Mutations in a nanobody against a mannose-type phosphotransferase IIA component

The target is the phosphotransferase system mannose-type IIA component from Negativicutes.

Target sequence: MIGIVITGHGQFATGLSSAVEMIAGKSINVAAVDFGLECSTDELSRQLKQAVNSFENCDKVLFLTDLLGGSPFRCSVLAGSEIAESKVIAGTNLAMALEVVLSRECDNLEQLMEMAITAGKNGVQSYAYVGKCKKHTSTGI

Starting nanobody, numbered sequentially rather than by an antibody scheme: QVQLVESGGGLVQVGGSLRLSCVVSGSISPYYIMGWYRQAPGKRREMVADIGVLGSLYYAGSVKGRFTISRDNAKKTSYLQMNNVKPEDTGVYYCRLRSKGDYWGQGTQVTVSS

Computed backbone of the complex, before any changes:
Amino acid sequence: MIGIVITGHGQFATGLSSAVEMIAGKSINVAAVDFGLECSTDELSRQLKQAVNSFENCDKVLFLTDLLGGSPFRCSVLAGSEIAESKVIAGTNLAMALEVVLSRECDNLEQLMEMAITAGKNGVQSYAYVGKCKKHTSTGI
Amino acid sequence: QVQLVESGGGLVQVGGSLRLSCVVSGSISPYYIMGWYRQAPGKRREMVADIGVLGSLYYAGSVKGRFTISRDNAKKTSYLQMNNVKPEDTGVYYCRLRSKGDYWGQGTQVTVSS
């Protein structure tokens, strides 16, 4: 099975996990690890390893992190190096986390990572669509 | 409760086409993954296609380019268009909805004959 670790600065991980749980319900083998103001990188690394060790029947881990190159990302790369199969993603948003949590029964970590990145990118949109130009044709008001 | 009902299965000749439908009834979250899975005799159930929470499309390599998944959100219906079918496509096809719950249909048989 694939375990999921969400980690990021401040309450990124627990905050994001609360939204995931609201929408998708609680799930086993999903852990949130915050990198708070008083947390050292050594403490973060210990918590990441503890989260991985708490997973049941998981031989694969996907790490979802906030900023590329930040301590949560770098500590996840190091924690993942001790796992037979792991991947680390930066730039996590709610759309990415939802897709991952709902799809992790896929026992193909590479495929899950590709789904995560696709969902994350697709979830970043601006309102580009305006309604019909009725005001231009009707009034000029 | 949430129920999924497949239809459209049957016998189809190699190279032919078939369209499966899955109607969802009951109260569900608007945030879900809708998909189609299949099981051949003596094999594990495998993913065929998924529509992600925001509409991203995913296909198994064995069906990519031949099958198309779609959905009608207003009707809470998913479709699997199966084109250029092969003997390997024979099996029971199940629709699946994942949200707070994990729901399966009872399945519809697809048999590809030469």

All structures and binding effects described here, however plausible, are computed rather than measured.

The first step, Asp50→Glu/Gly52→Leu in CDR2, is predicted to bind worse than the start, which remains the running best. Leu52 fills space against target Glu99, Met115 and Thr118 that glycine left largely empty. However, Glu50 brings a negative charge near target Glu99, and binder Tyr58 loses its hydrogen bonds, costs that may outweigh the added packing.

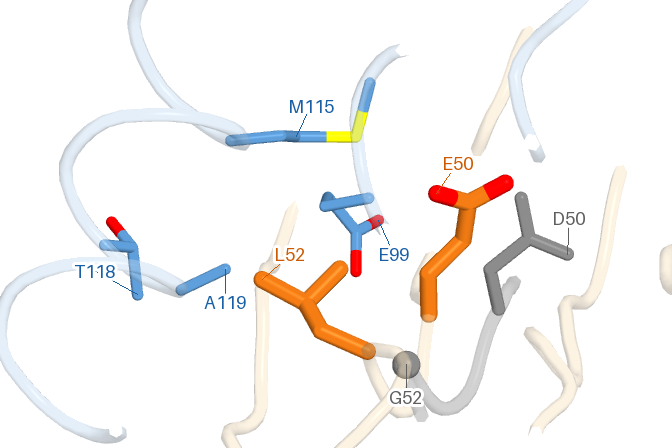
Gly52→Leu/Asp50→Glu near target Glu99, Met115 and Thr118, with old side chains gray, new ones orange and target residues blue. The close-ups each come from a single predicted structure, whose polar contacts are dashed; the text follows the consensus of the predictions, so the two can differ.

With Ile33→Phe/Arg96→Leu, in CDR1 and CDR3, the modelled interface deteriorates sharply, and the start is retained. Leucine cannot form the salt bridge that Arg96 made with target Glu105. The bulkier Phe33 still meets target Leu102 but trades Glu99 for Ser103. Either change could be responsible.

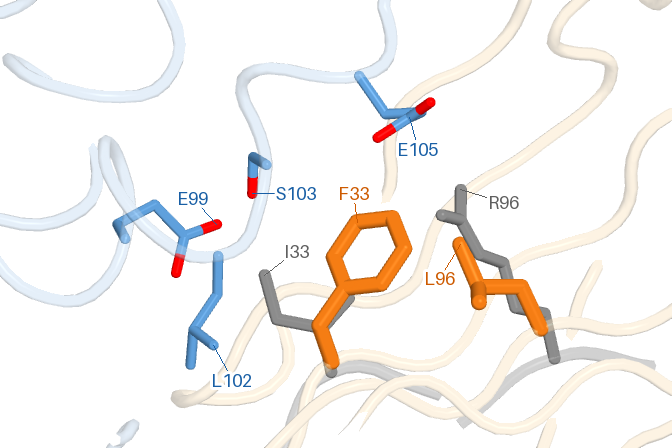
Ile33→Phe/Arg96→Leu with target Glu99, Leu102, Ser103 and Glu105.

Tyr31→Phe/Asp50→Glu/Ser56→Asp is expected to be a stronger binder and becomes the running best. Phe31, in CDR1, rests on target Ile23 as tyrosine did. Glu50, though still near target Glu99, hydrogen-bonds to Ser103. In CDR2, Asp56 preserves serine's hydrogen bond to target Asn122 and adds packing there and on Thr118. The framework also joins in, with Arg44 forming a salt bridge to target Asp107 and Met47 meeting Cys106 and Gln111. No single mutation can be credited.

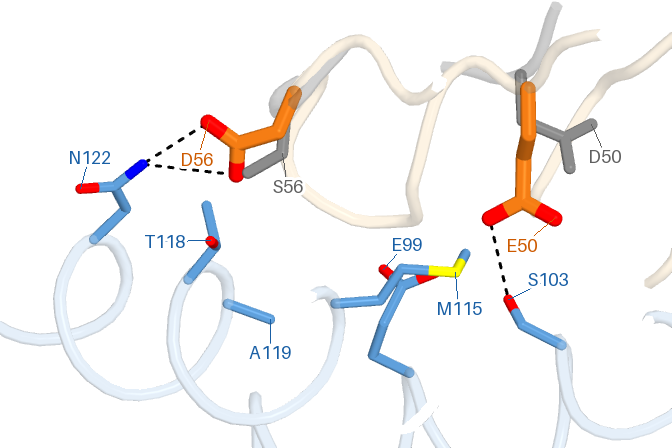
Ser56→Asp/Asp50→Glu with target Glu99, Ser103, Thr118 and Asn122.

Ile33→Met/Tyr59→Arg is far inferior by the score and is dropped. Met33 touches target Leu102 but no longer Ser103, while Arg59, in CDR2, loses tyrosine's marginal contact with target Gln111. The nanobody shifts, giving up the new contacts of Arg44 and Met47 and bringing its Asp56 near the like-charged target Glu99.

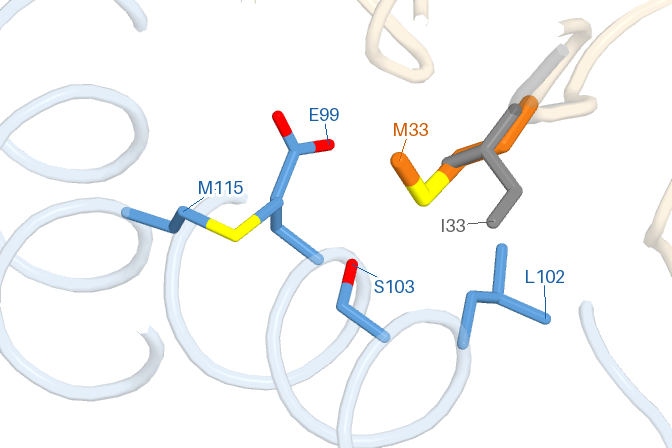
Ile33→Met with target Glu99, Leu102 and Ser103.

Ile33→Tyr/Gly52→Ser/Arg98→Ala is predicted to bind much worse, leaving the running best unchanged. Tyr33 keeps isoleucine's partners and Ser52 adds nothing. In CDR3, Ala98 loses arginine's hydrogen bond to the target Ala24 backbone and most of its contact with Leu102. Binder Val53 also comes away from target Glu99 and Leu102, so the hold on this helix appears to loosen at two points.

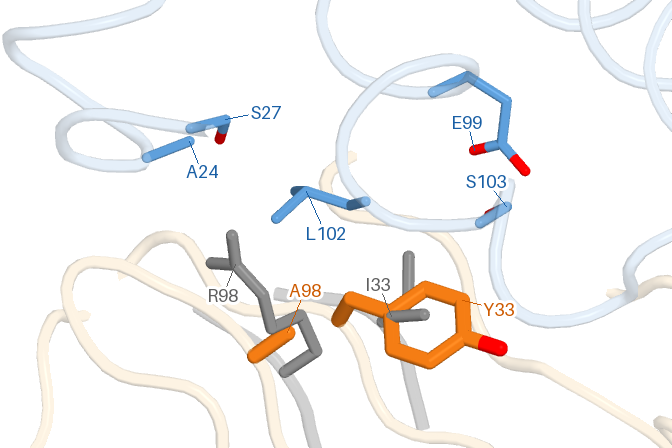
Ile33→Tyr/Arg98→Ala with target Ala24, Glu99, Leu102 and Ser103.

With Arg98→Asn alone, the modelled interface improves, and the mutation is carried forward. Arginine reached to the backbone of target Ala24, whereas asparagine hydrogen-bonds to the backbone of Leu102 while still packing against that residue. A short amide may secure this spot with less loss of flexibility than a long, charged side chain.

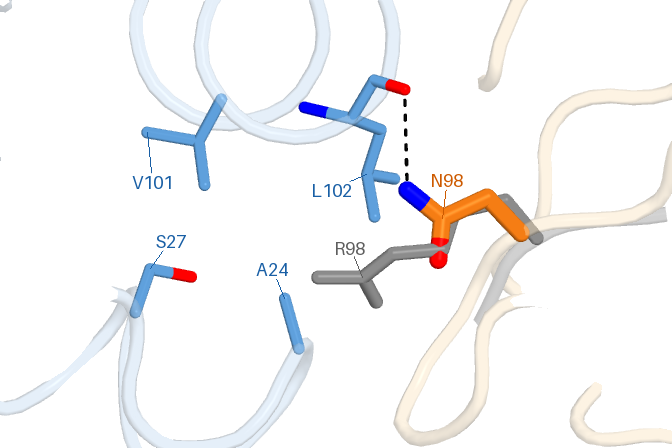
Arg98→Asn with target Ala24, Val101 and Leu102.

The next step, Glu50→Asp/Asp56→Asn/Asn98→Arg, is expected to give a much weaker binder and is discarded. Asn56 reproduces aspartate's contacts, but Asp50 no longer reaches target Ser103, and Arg98 keeps the bond to target Leu102 without the packing. The pose moves, and although binder Arg96 pairs with target Glu105, framework Tyr37 and Arg44 lose their hold on target residues 105 to 107.

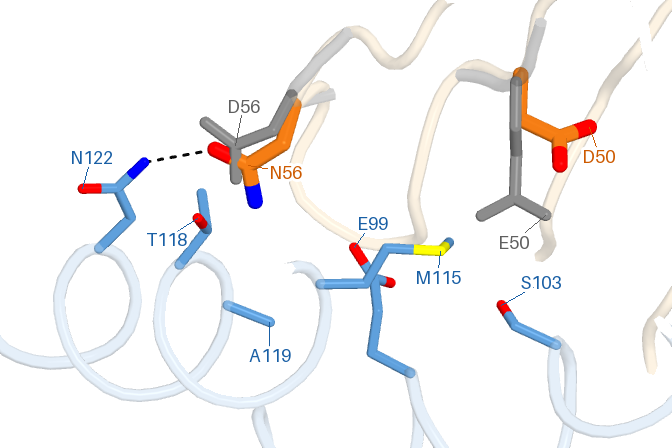
Asp56→Asn/Glu50→Asp with target Ser103, Thr118 and Asn122.

Glu50→Asp by itself is inferior by the score, so glutamate stays. One methylene shorter, aspartate remains near the negative charge of target Glu99 but loses the hydrogen bond to Ser103. Glutamate's reach probably compensates for an otherwise awkward charge.

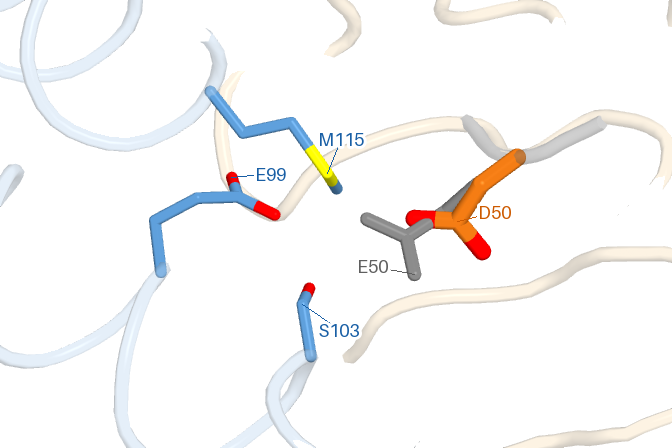
Glu50→Asp with target Glu99, Ser103 and Met115.

Ser99→Gly, in CDR3, leaves the modelled interface about as good as before and is not adopted. Serine only grazes target Ile23, Ala24 and Leu102, and glycine still skims the latter two, suggesting that the hydroxyl contributes little.

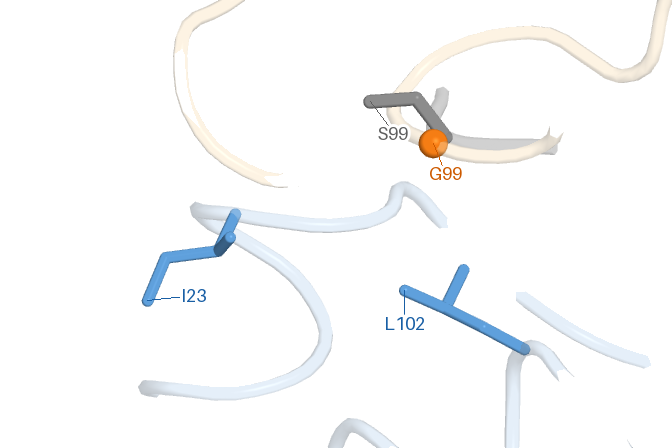
Ser99→Gly with target Ile23 and Leu102.

Tyr58→Gly/Lys100→Gly is predicted to bind far worse and is set aside. In CDR2, Tyr58 lay against target Met115 and Thr118, and in CDR3, Lys100 covered target Ile23 and Ala24. Each also made a hydrogen bond to the target backbone. With both side chains gone the variant cannot be placed reliably, and the two losses cannot be separated.

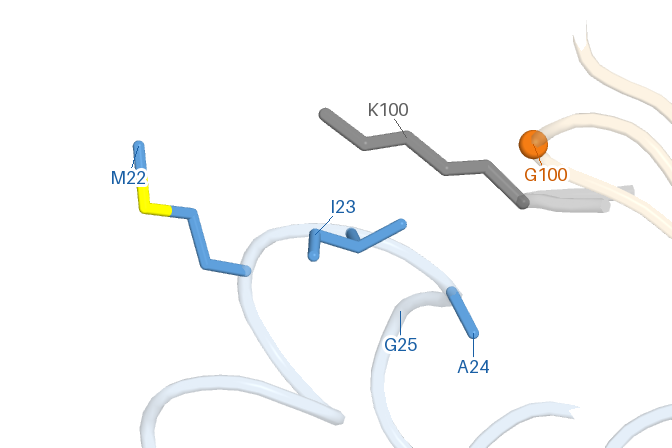
Lys100→Gly near target Met22, Ile23 and Ala24, with the variant laid onto the earlier design's pose.

Pro30→Asp/Gly52→Leu is superior by the score and becomes the running best. Asp30, in CDR1, has no lasting contact, where proline brushed target Ile141. Leu52 again fills the space by target Glu99, Met115 and Thr118. Binder Val53 gains contact with target Leu98, and binder Tyr58 exchanges its bond to the target Met115 backbone for one to Glu114. The added packing is a plausible cause, but it is not isolated. Leu52 and Glu50 also appeared together in the unsuccessful first step, so their value seems to depend on the surrounding residues.

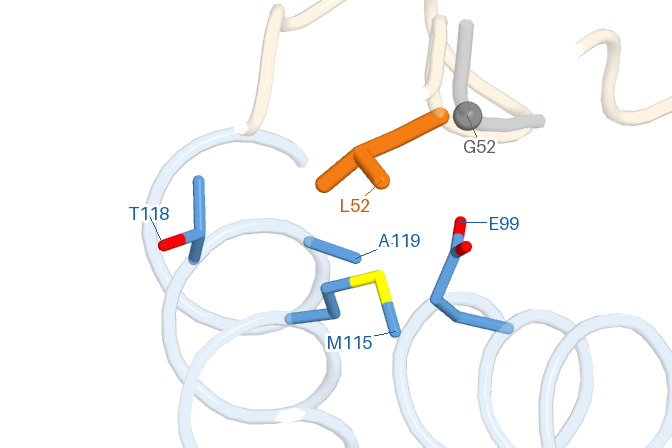
Gly52→Leu with target Glu99, Met115, Thr118 and Ala119.

On the reversion Asn98→Arg, the modelled interface deteriorates, and asparagine is kept. Arginine still lies against target Leu102 but makes no hydrogen bond to its backbone. This supports the idea that the shorter residue more readily provides both contacts at once.

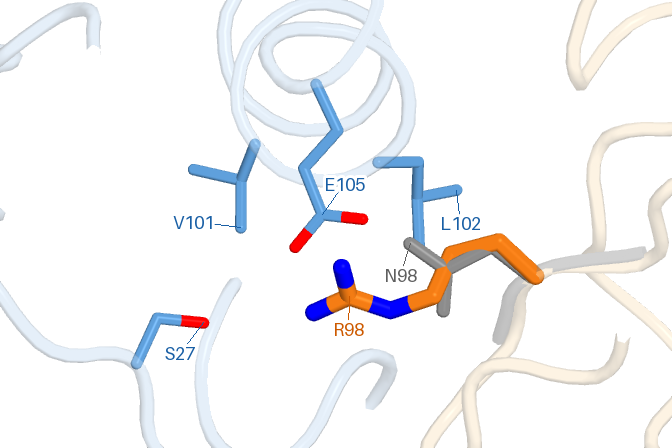
Asn98→Arg with target Val101, Leu102 and Glu105.

Asp56→Tyr/Ser99→Tyr is expected to be a weaker binder and is not kept. Tyr56 touches target Asn122 but loses both the hydrogen bond to it and the contact with Thr118, while Tyr99 finds no stable partner. Binder Val53, Leu54 and Lys100 each lose a packing contact, which suggests that the added bulk unsettles the loops.

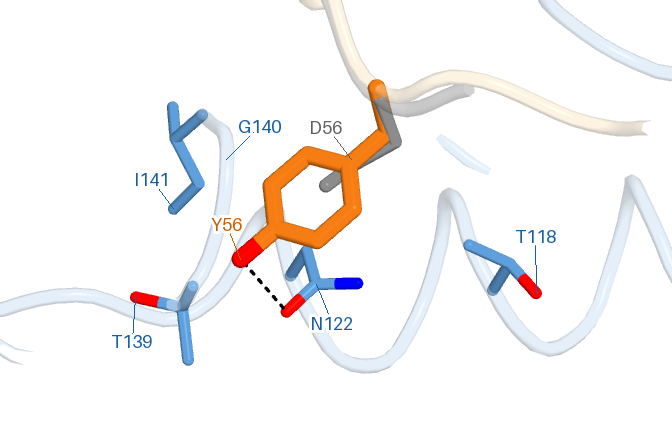
Asp56→Tyr with target Thr118 and Asn122.

Tyr58→Pro/Lys100→Arg/Asp102→Val is far inferior by the score, and the running best stands. Proline removes the ring that spanned target Gln111, Glu114 and Met115 and may distort CDR2. In CDR3, Lys100 had covered target Ile23 and Ala24, whereas Asp102 hardly met target Glu105. No dependable pose emerges, so the new contacts cannot be assessed.

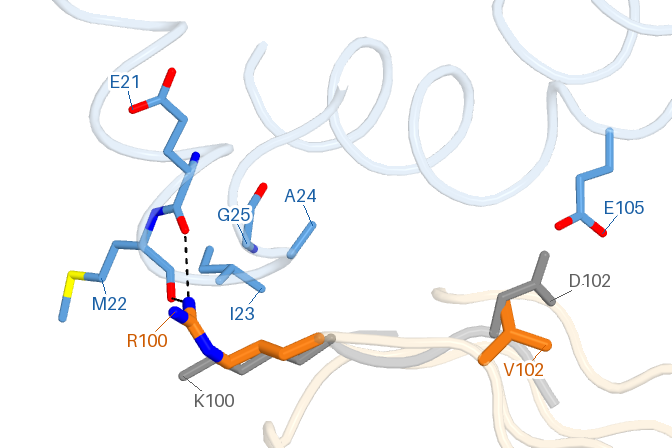
Lys100→Arg/Asp102→Val with target Ile23, Ala24 and Glu105.

Tyr58→Val alone is predicted to bind much worse and is rejected. Valine retains contact with target Met115 but loses Gln111 and Glu114, including the hydrogen bond to the latter. Hydrophobicity alone seems insufficient here, and the loss of tyrosine may account for much of the damage from the earlier combinations that replaced it.

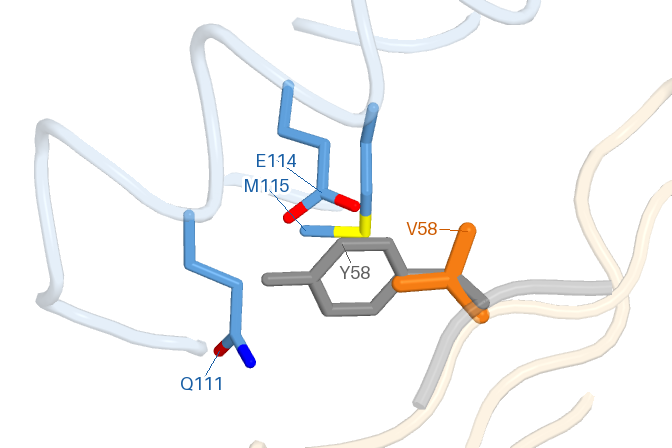
Tyr58→Val with target Gln111, Glu114 and Met115.

With Leu52→Arg/Ser99→Thr, the modelled interface deteriorates greatly, and neither mutation is retained. Thr99 stays as peripheral as serine. Arg52 loses target Thr118 but gains a salt bridge to Glu99 and hydrogen bonds to its backbone and to Ser103. The nanobody shifts, however, and its Tyr37 and Arg44 leave target Cys106 and Asp107. The attractive local pairing apparently does not repay that displacement.

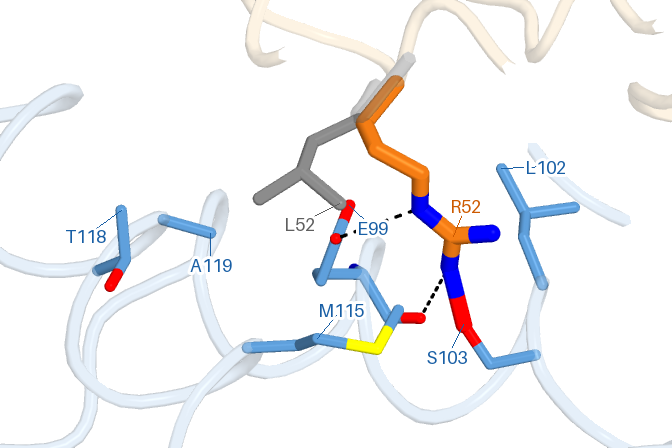
Leu52→Arg with target Glu99, Ser103, Met115 and Thr118.

Asp56→Leu/Lys100→Tyr is expected to be a far weaker binder and is also left behind. Tyr100 keeps lysine's packing and adds contact with target Gly25 and a hydrogen bond to the Met22 backbone. Leu56, like tyrosine before it, loses target Thr118 and the bond to Asn122, and binder Met47 parts from target Cys106. The contacts point toward position 56, but neither mutation is tested alone.

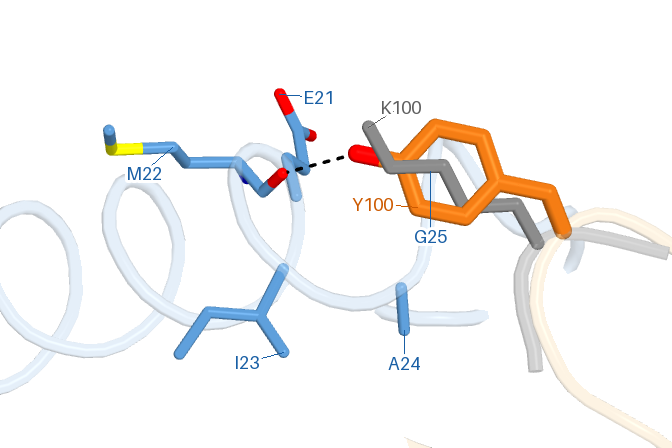
Lys100→Tyr with target Met22, Ile23, Ala24 and Gly25.

The best design overall carries Pro30→Asp/Tyr31→Phe/Asp50→Glu/Gly52→Leu/Ser56→Asp/Arg98→Asn. It is predicted to bind far better than the start, with a confidently modelled interface.

Final sequence: QVQLVESGGGLVQVGGSLRLSCVVSGSISDFYIMGWYRQAPGKRREMVAEILVLGDLYYAGSVKGRFTISRDNAKKTSYLQMNNVKPEDTGVYYCRLNSKGDYWGQGTQVTVSS

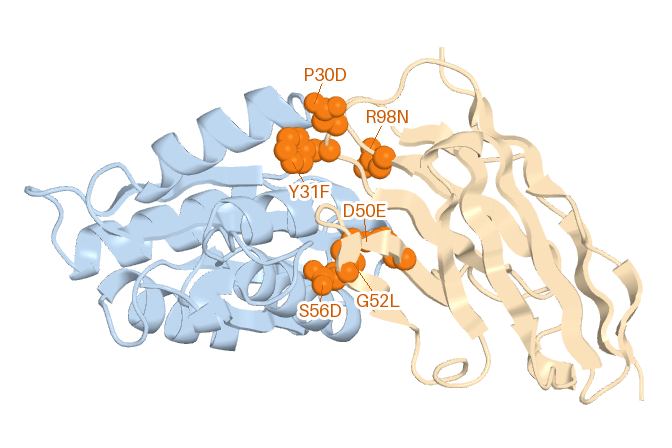
The whole final complex, with the target pale blue, the binder pale orange and side chains that differ from the start as orange spheres.

For this target, the predictions favor a binder that covers the helices bearing Glu99, Leu102, Met115 and Thr118. Single mutations give the clearest guidance: tyrosine at binder position 58 to span target Gln111, Glu114 and Met115, glutamate at 50 to reach Ser103, and asparagine at 98 to pack on Leu102 and bond to its backbone. Evidence from combinations also supports compact hydrophobic residues at binder positions 33 and 52 and a small hydrogen-bonding residue at 56, facing target Asn122. In the best model, binder Val53 adds packing on the Glu99 helix, Phe31 and Lys100 cover target Ile23, and framework Tyr37, Arg44 and Met47 hold the Cys106 and Asp107 region.

The predictions disfavor shortening binder residues 50 or 58 and returning arginine to 98. Less conclusively, they disfavor larger residues at 33, bulky ones at 56 and removal of Arg96. New polar contacts are not expected to help when they come with a shift that pulls the framework off the target.